The target is a type II toxin-antitoxin system RelE/ParE family toxin from Coriobacteriia.

Target sequence: MSRQYRLQYLPLFWDDLEQAVFYVRDVLKNPAAAERLLDRTEEAILEHAKAPTIAQVHKTTRNRPLPYHWFAVGNYMVFYVVMGDVMEVRRFIYGARDLTKMLP

Starting binder: GSKSEEIYGRLPPEEQALFNTFNMASNLKEYYEKREPLSEEEEWLKDAAEDIVEESREILIEDYGYSEKEIEEIVEELN

A model of the two together, with the target as the first chain:
């Protein structure tokens, strides 16, 4: 049985996610892909919440007052922090080469 | 694809994840390097991307034995 972590979301995470969904659904005209992105993201967040501090690229953790963690969902990076028994999801960021098409 | 494009696909999942991470963080870093001044939130993200790039490159070179040129070639397959 894994340790239970309480999920918490930064408001900026929801803004990031809404922007990504809007782009895929409304600009790319692909509501099925947008729905899959939402489903995959939710699934990945819940899976990481079971063990949110398991092996990461660690240099960044050592050099920061509040270490961050991250994982990928397709071409997006999800950033979060762990504070006691809370996993706070902070950002949902597009990482493909042509970022200008996703970010203003 | 080509012989060079087959390199990434044949890598163990752990190494594929490292190259993908390096590629995405590099794209974020490059994006924000061209956009100053940055908001506090954007600066945080740029700093995180820079740290991820440095650490993933270090692991690829020191732990897995890749050269800088090999990393560049494999990342190009991803883009």
């Amino acid at each position: 049985m894994s340790r239970q972590y309480r999920l918490q979301y930064l408001p900026l995470f929801w803004d990031d996610l809404e922007q990504a969904v809007f782009y895929v659904r409304d600009v790319l005209k692909n509501p099925a892909a947008a729905e899959r992105l939402l489903d995959r993201t939710e699934e990945a967040i819940l899976e990481h919440a079971k063990a949110p501090t398991i092996a990461q690229v660690h240099k960044t953790t050592r050099n920061r007052p509040l270490p961050y963690h991250w994982f990928a969902v397709g071409n997006y990076m999800v950033f979060y922090v762990v504070m006691g028994d809370v996993m706070e999801v902070r950002r949902f960021i597009y990482g493909a080469r042509d970022l200008t098409k996703m970010l203003p | 694809g080509s012989k060079s494009e087959e390199i990434y696909g044949r890598l163990p999942p752990e190494e594929q994840a490292l190259f993908n991470t390096f590629n995405m963080a590099s794209n974020l870093k490059e994006y924000y390097e061209k956009r100053e001044p940055l908001s506090e939130e954007e600066e945080w993200l740029k700093d995180a991307a820079e740290d991820i790039v440095e650490e993933s490159r270090e692991i690829l070179i020191e732990d897995y034995g890749y050269s800088e040129k090999e990393i560049e070639e494999i990342v190009e397959e991803l883009n």

Every structure and binding outcome here is a prediction, with no measured affinity behind it.

The first trial is N27S, in the binder's second helix. N27 hydrogen-bonds to the backbone of target G95 and rests against A96 and R97. The swap is predicted to diminish binding. Serine bonds to the backbone of R97 instead and lets go of G95 and A96. A few contacts appear elsewhere, but the longer asparagine probably fits this target loop better. The starting design remains the reference.

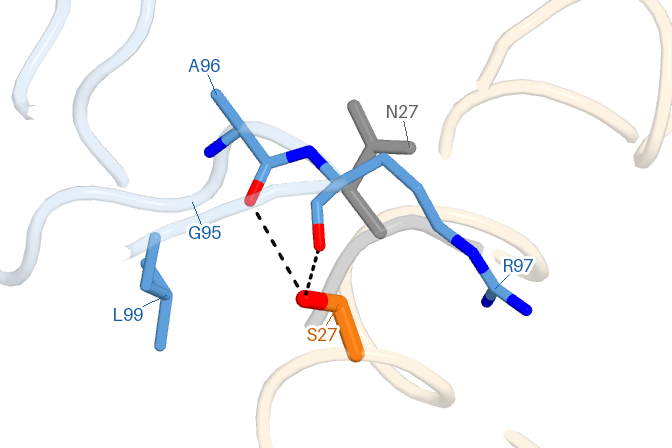
N27S beside target G95, A96 and R97, with the old side chain in gray, the new one in orange and target residues in blue. In every panel, a dashed line is a polar contact in that particular model; only those that persist from model to model count as bonds in the text.

Next door, L28 lies against target I93 and L99, and the swap is L28E. It comes out far behind in the prediction, and the binder can no longer be placed with confidence. The likely cause is a carboxylate forced among hydrocarbon side chains, where it gives up water and finds no partner.

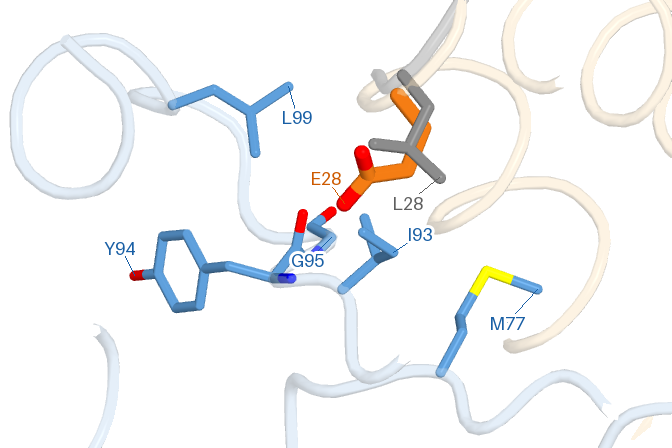
L28E, laid onto the reference pose, near target I93 and L99.

E58A shortens a glutamate in the binder's third helix that has no consistent contact with the target. Predicted binding is essentially unchanged. Alanine makes no lasting contact either, and the salt bridge from binder D51 to target R64 disappears at no evident cost, which suggests it contributes little. The swap is not kept.

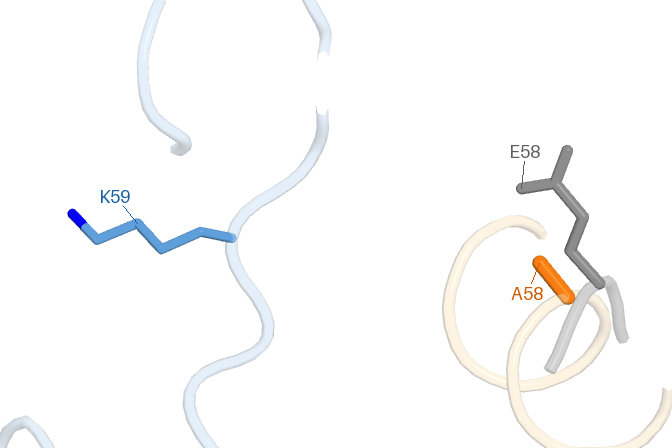
E58A with target K59.

On the same helix, D47S alters a residue whose link to the target is a backbone hydrogen bond with R64. The two designs run level in silico. Serine only grazes target Y68, while binder A48 picks up F79. The aspartate seems dispensable, but nothing is gained by changing it, so the reference stands.

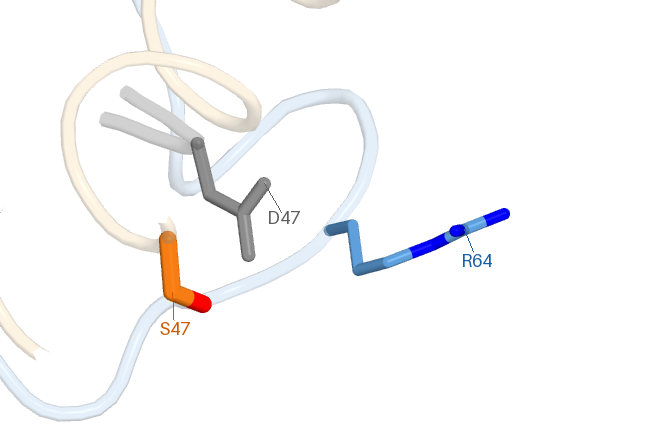
D47S with target R64.

L45Q replaces a binder leucine seated against F79 and I93 on the target's strands. The variant is predicted to bind far worse, and no reliable complex emerges. Glutamine is close to leucine in size, so polarity is the probable trouble: its amide needs hydrogen bonds that these nonpolar side chains cannot supply.

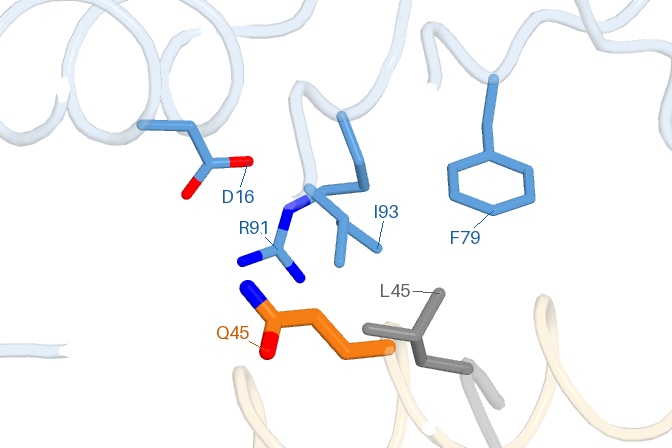
L45Q near target F79, R91 and I93.

Back on the second helix, M24 nestles among target N75, M77 and G95, and the trial is M24Q. It underperforms badly in silico, leaving the binder's placement uncertain. Glutamine has much of methionine's length and flexibility, so the site appears to need the nonpolar thioether as well as the reach.

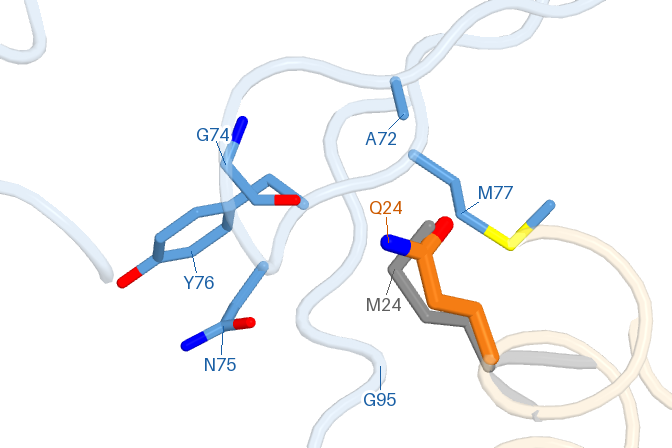
M24Q, overlaid on the reference pose, among target N75, M77 and G95.

Y31R changes a tyrosine farther along that helix, which leans on target L99 and L103. This swap is predicted to boost binding. Arginine gives up L103 but stays against L99, and it hydrogen-bonds to the backbone of target Y94 and A96. Its aliphatic stem can plausibly do part of the ring's job while the guanidinium donates to exposed carbonyls. The Y31R design becomes the reference.

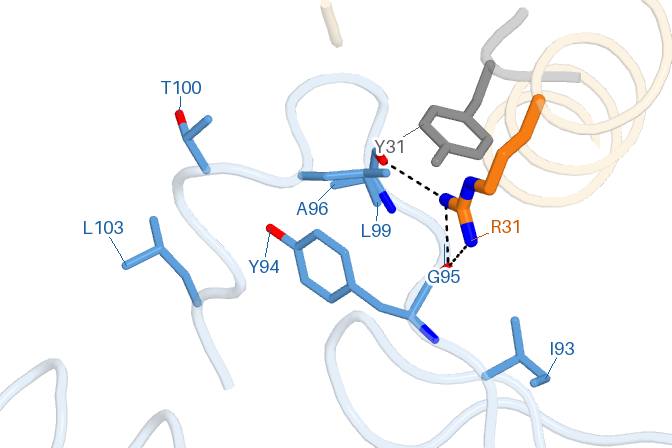
Y31R with target Y94, A96, L99 and L103.

R31L then puts leucine in place of that arginine, with its backbone bonds and its contact with target L99. The prediction puts the variant far behind. Leucine still touches L99 but cannot bond to Y94 or A96. Tyrosine, arginine and leucine all reach L99, so the polar bonds are probably what sets arginine apart. R31 stays.

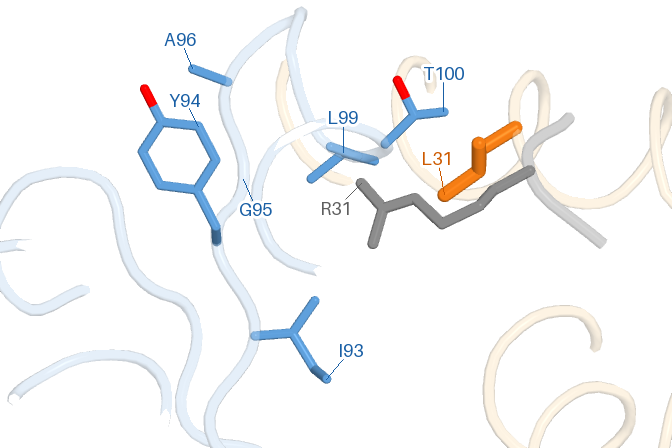
R31L with target Y94, A96 and L99.

In the third helix, E55W replaces a glutamate that, in the current reference, only brushes target K59 and R62. The variant outperforms the reference by a wide margin in silico. The indole settles among target H58, T61, L66 and W70 and hydrogen-bonds to T61. Binder I59 and E62 now meet target T61 and T60, and M24 adds Y76. A broad ring with an NH donor seems well suited to this partly polar hollow, which glutamate left largely empty. Y31R/E55W is the new reference.

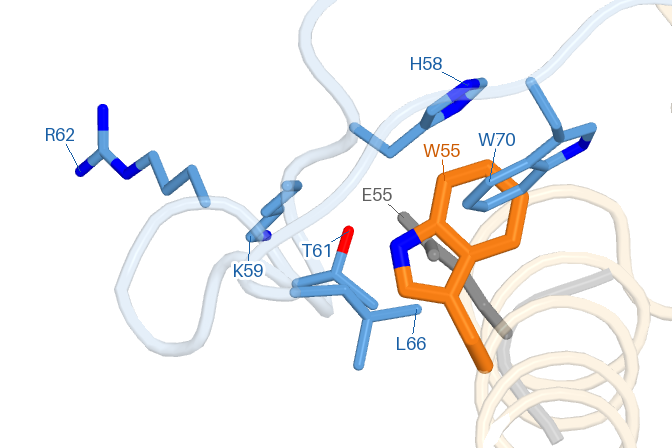
E55W among target H58, T61, L66 and W70.

W55D exchanges that tryptophan, lodged against target H58, T61, L66 and W70, for a short acid. Predicted binding is sharply diminished. Aspartate just skims H58, binder I59 loses target T61, and a salt bridge between binder E58 and target R64 goes too. Neither acid tried here fills the hollow, which supports the idea that it needs a bulky ring. W55 is retained.

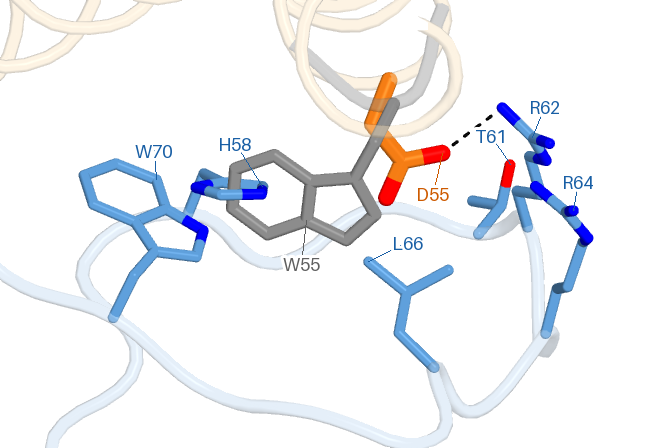
W55D with target H58, T61, L66 and W70.

L18W enlarges a second-helix leucine that sits against target H58. It is predicted to bind worse. The new tryptophan also touches H58, but binder W55 no longer does, and binder D63 loses a hydrogen bond to the backbone of target T60. The added bulk may disturb the arrangement around H58 that W55 relies on, and the leucine stays.

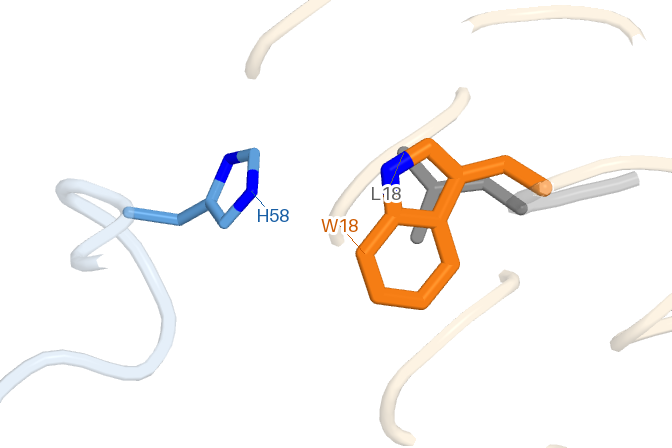
L18W beside target H58.

At the binder's C-terminus, N79 rests against target R97, and the swap is N79W. The prediction is about even. Tryptophan keeps the same partner, and binder E30 gains a salt bridge to R97 without apparent benefit. A chain end is probably too mobile and exposed for a larger ring to matter, and the reference is unchanged.

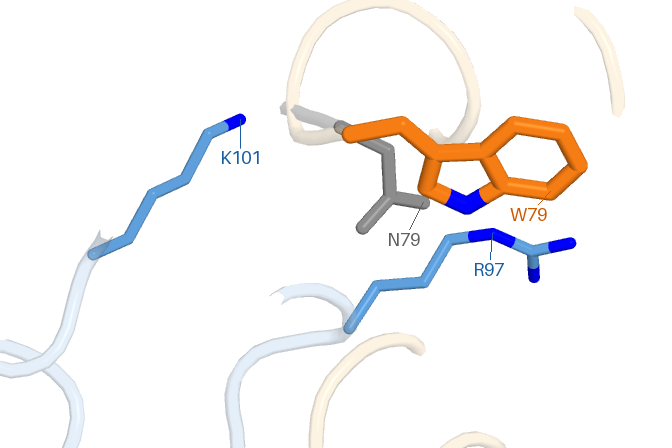
N79W with target R97 and K101.

Y64S trims a third-helix tyrosine that has only a glancing contact with target H58. The variant comes out behind in the prediction. Serine makes no lasting contact, and although binder W55 gains target Q56, both it and I59 lose T61, hydrogen bond included. The tyrosine may work indirectly, bracing the part of the binder that meets this loop, and it is kept.

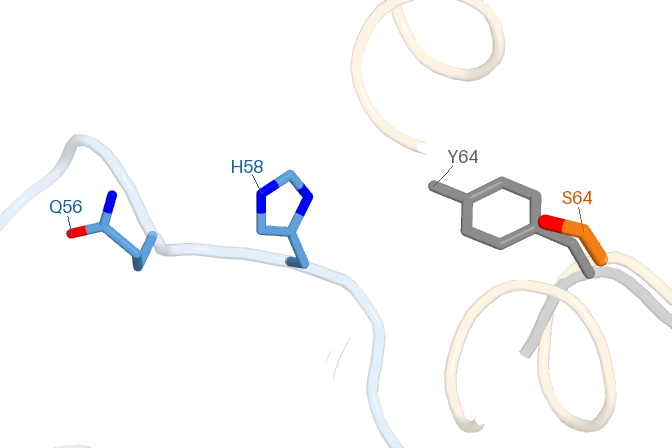
Y64S near target Q56 and H58.

M24W returns to the binder methionine, now surrounded by target N75, Y76, M77 and G95. The swap is predicted to diminish binding severely, and the model finds no dependable docking arrangement. Tryptophan is largely nonpolar, so shape is the likelier problem: a rigid double ring may not fit a slot occupied by a slim, flexible chain.

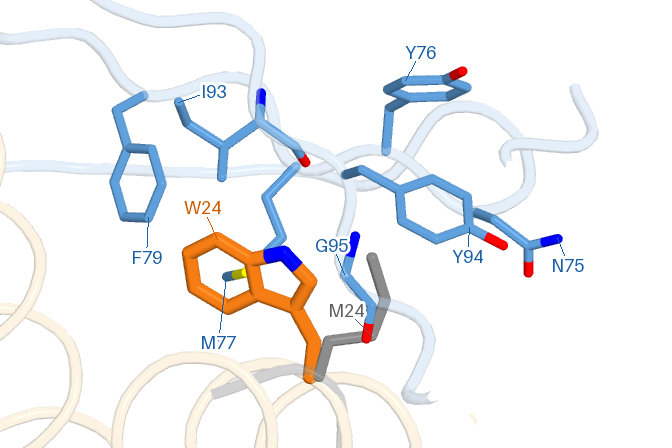
M24W, superimposed on the reference pose, with target N75, Y76, M77 and G95.

E14Y alters a glutamate early in the binder's second helix that lightly brushes target Q56 and H58. In silico it underperforms by a large margin. Tyrosine finds no consistent partner, binder W55 loses its hydrogen bond to target T61, and M24 and R31 lose Y76 and L99 respectively. The binder may sit a little differently overall, but the local contacts do not explain so large a drop.

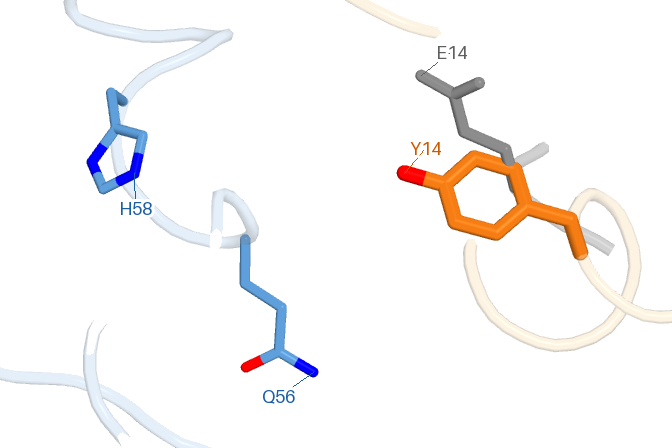
E14Y near target Q56 and H58.

E58D revisits a binder glutamate that now lies against target T60 and forms a salt bridge with R64. Predicted binding holds about steady. Aspartate keeps the salt bridge and gives up T60, so the side chain's length seems unimportant here. The reference keeps its glutamate.

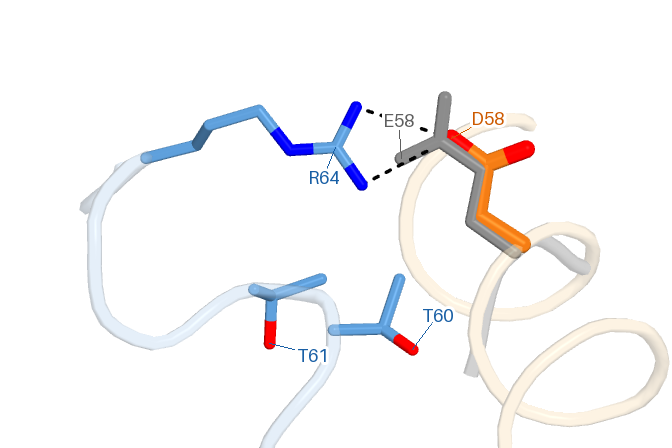
E58D with target T60, T61 and R64.

D51Q removes the charge from a third-helix aspartate that touches target L66 and hydrogen-bonds to Y68. The variant comes out neither ahead nor behind in the prediction. Glutamine lies against both residues without the hydrogen bond, so the extra packing may compensate, or the bond may be worth little. The swap is not carried forward.

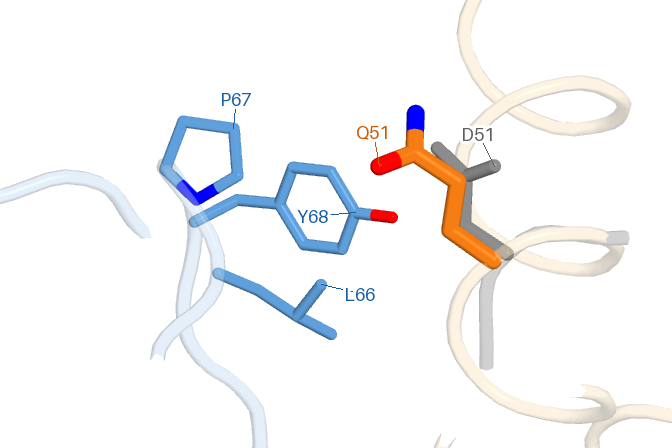
D51Q with target L66, P67 and Y68.

M24V puts a short, branched side chain in place of the binder methionine that spans target N75, Y76, M77 and G95. It is predicted to bind much worse. Valine holds M77 and G95 but falls short of N75 and Y76, and binder R31 loses both L99 and its bond to A96. Valine is also a poorer helix former. Taken with glutamine and tryptophan, this suggests that the site asks for length, slenderness and nonpolar character together.

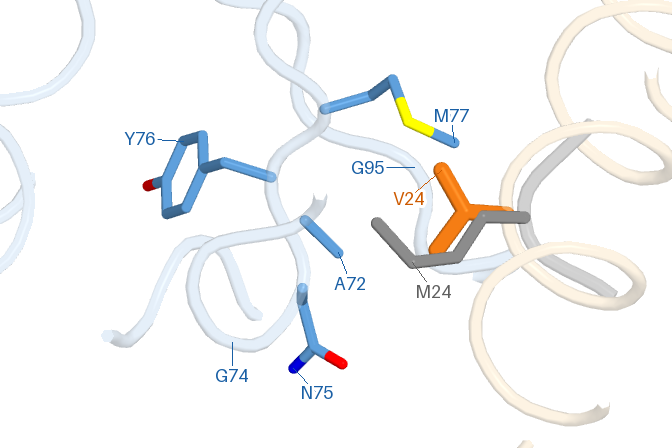
M24V among target N75, Y76, M77 and G95.

The best design overall is Y31R/E55W, which has a confidently modelled interface and is predicted to bind far better than the starting binder.

Final binder: GSKSEEIYGRLPPEEQALFNTFNMASNLKERYEKREPLSEEEEWLKDAAEDIVEWSREILIEDYGYSEKEIEEIVEELN

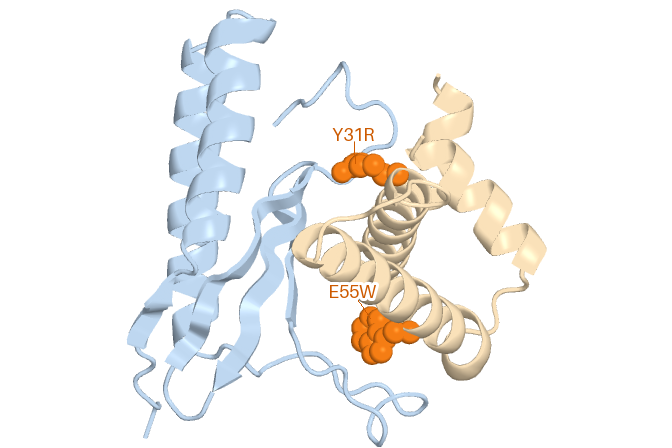
The final complex, with the target in pale blue, the binder in pale orange and the side chains that differ from the start as orange spheres.

For this target, the predictions favor a nonpolar core presented by the binder's second and third helices. That means methionine at 24, reaching target N75, Y76, M77 and G95, and leucines at 28 and 45 against F79 and I93. Binder T21, W44, A48 and I52 extend this surface over target Y68, W70 and F79, though they were not varied.

On either side of the core, the predictions favor side chains that both pack and hydrogen-bond. Arginine at 31 and asparagine at 27 engage the target backbone from Y94 to A96. Tryptophan at 55, the source of the largest predicted gain, fills the hollow formed by target H58, T61, L66 and W70. Nearby, binder E14, L18 and Y64 are best left as they are, modest as their own contacts look.

Binder positions 47, 51, 58 and 79 tolerate the swaps tried, and the salt bridges that come and go with them make little predicted difference. The things to avoid are polar or charged groups in the core, a shorter or bulkier residue at 24, serine at 27 or 64, leucine at 31, an acid at 55, and large rings at 14 or 18, beside target H58.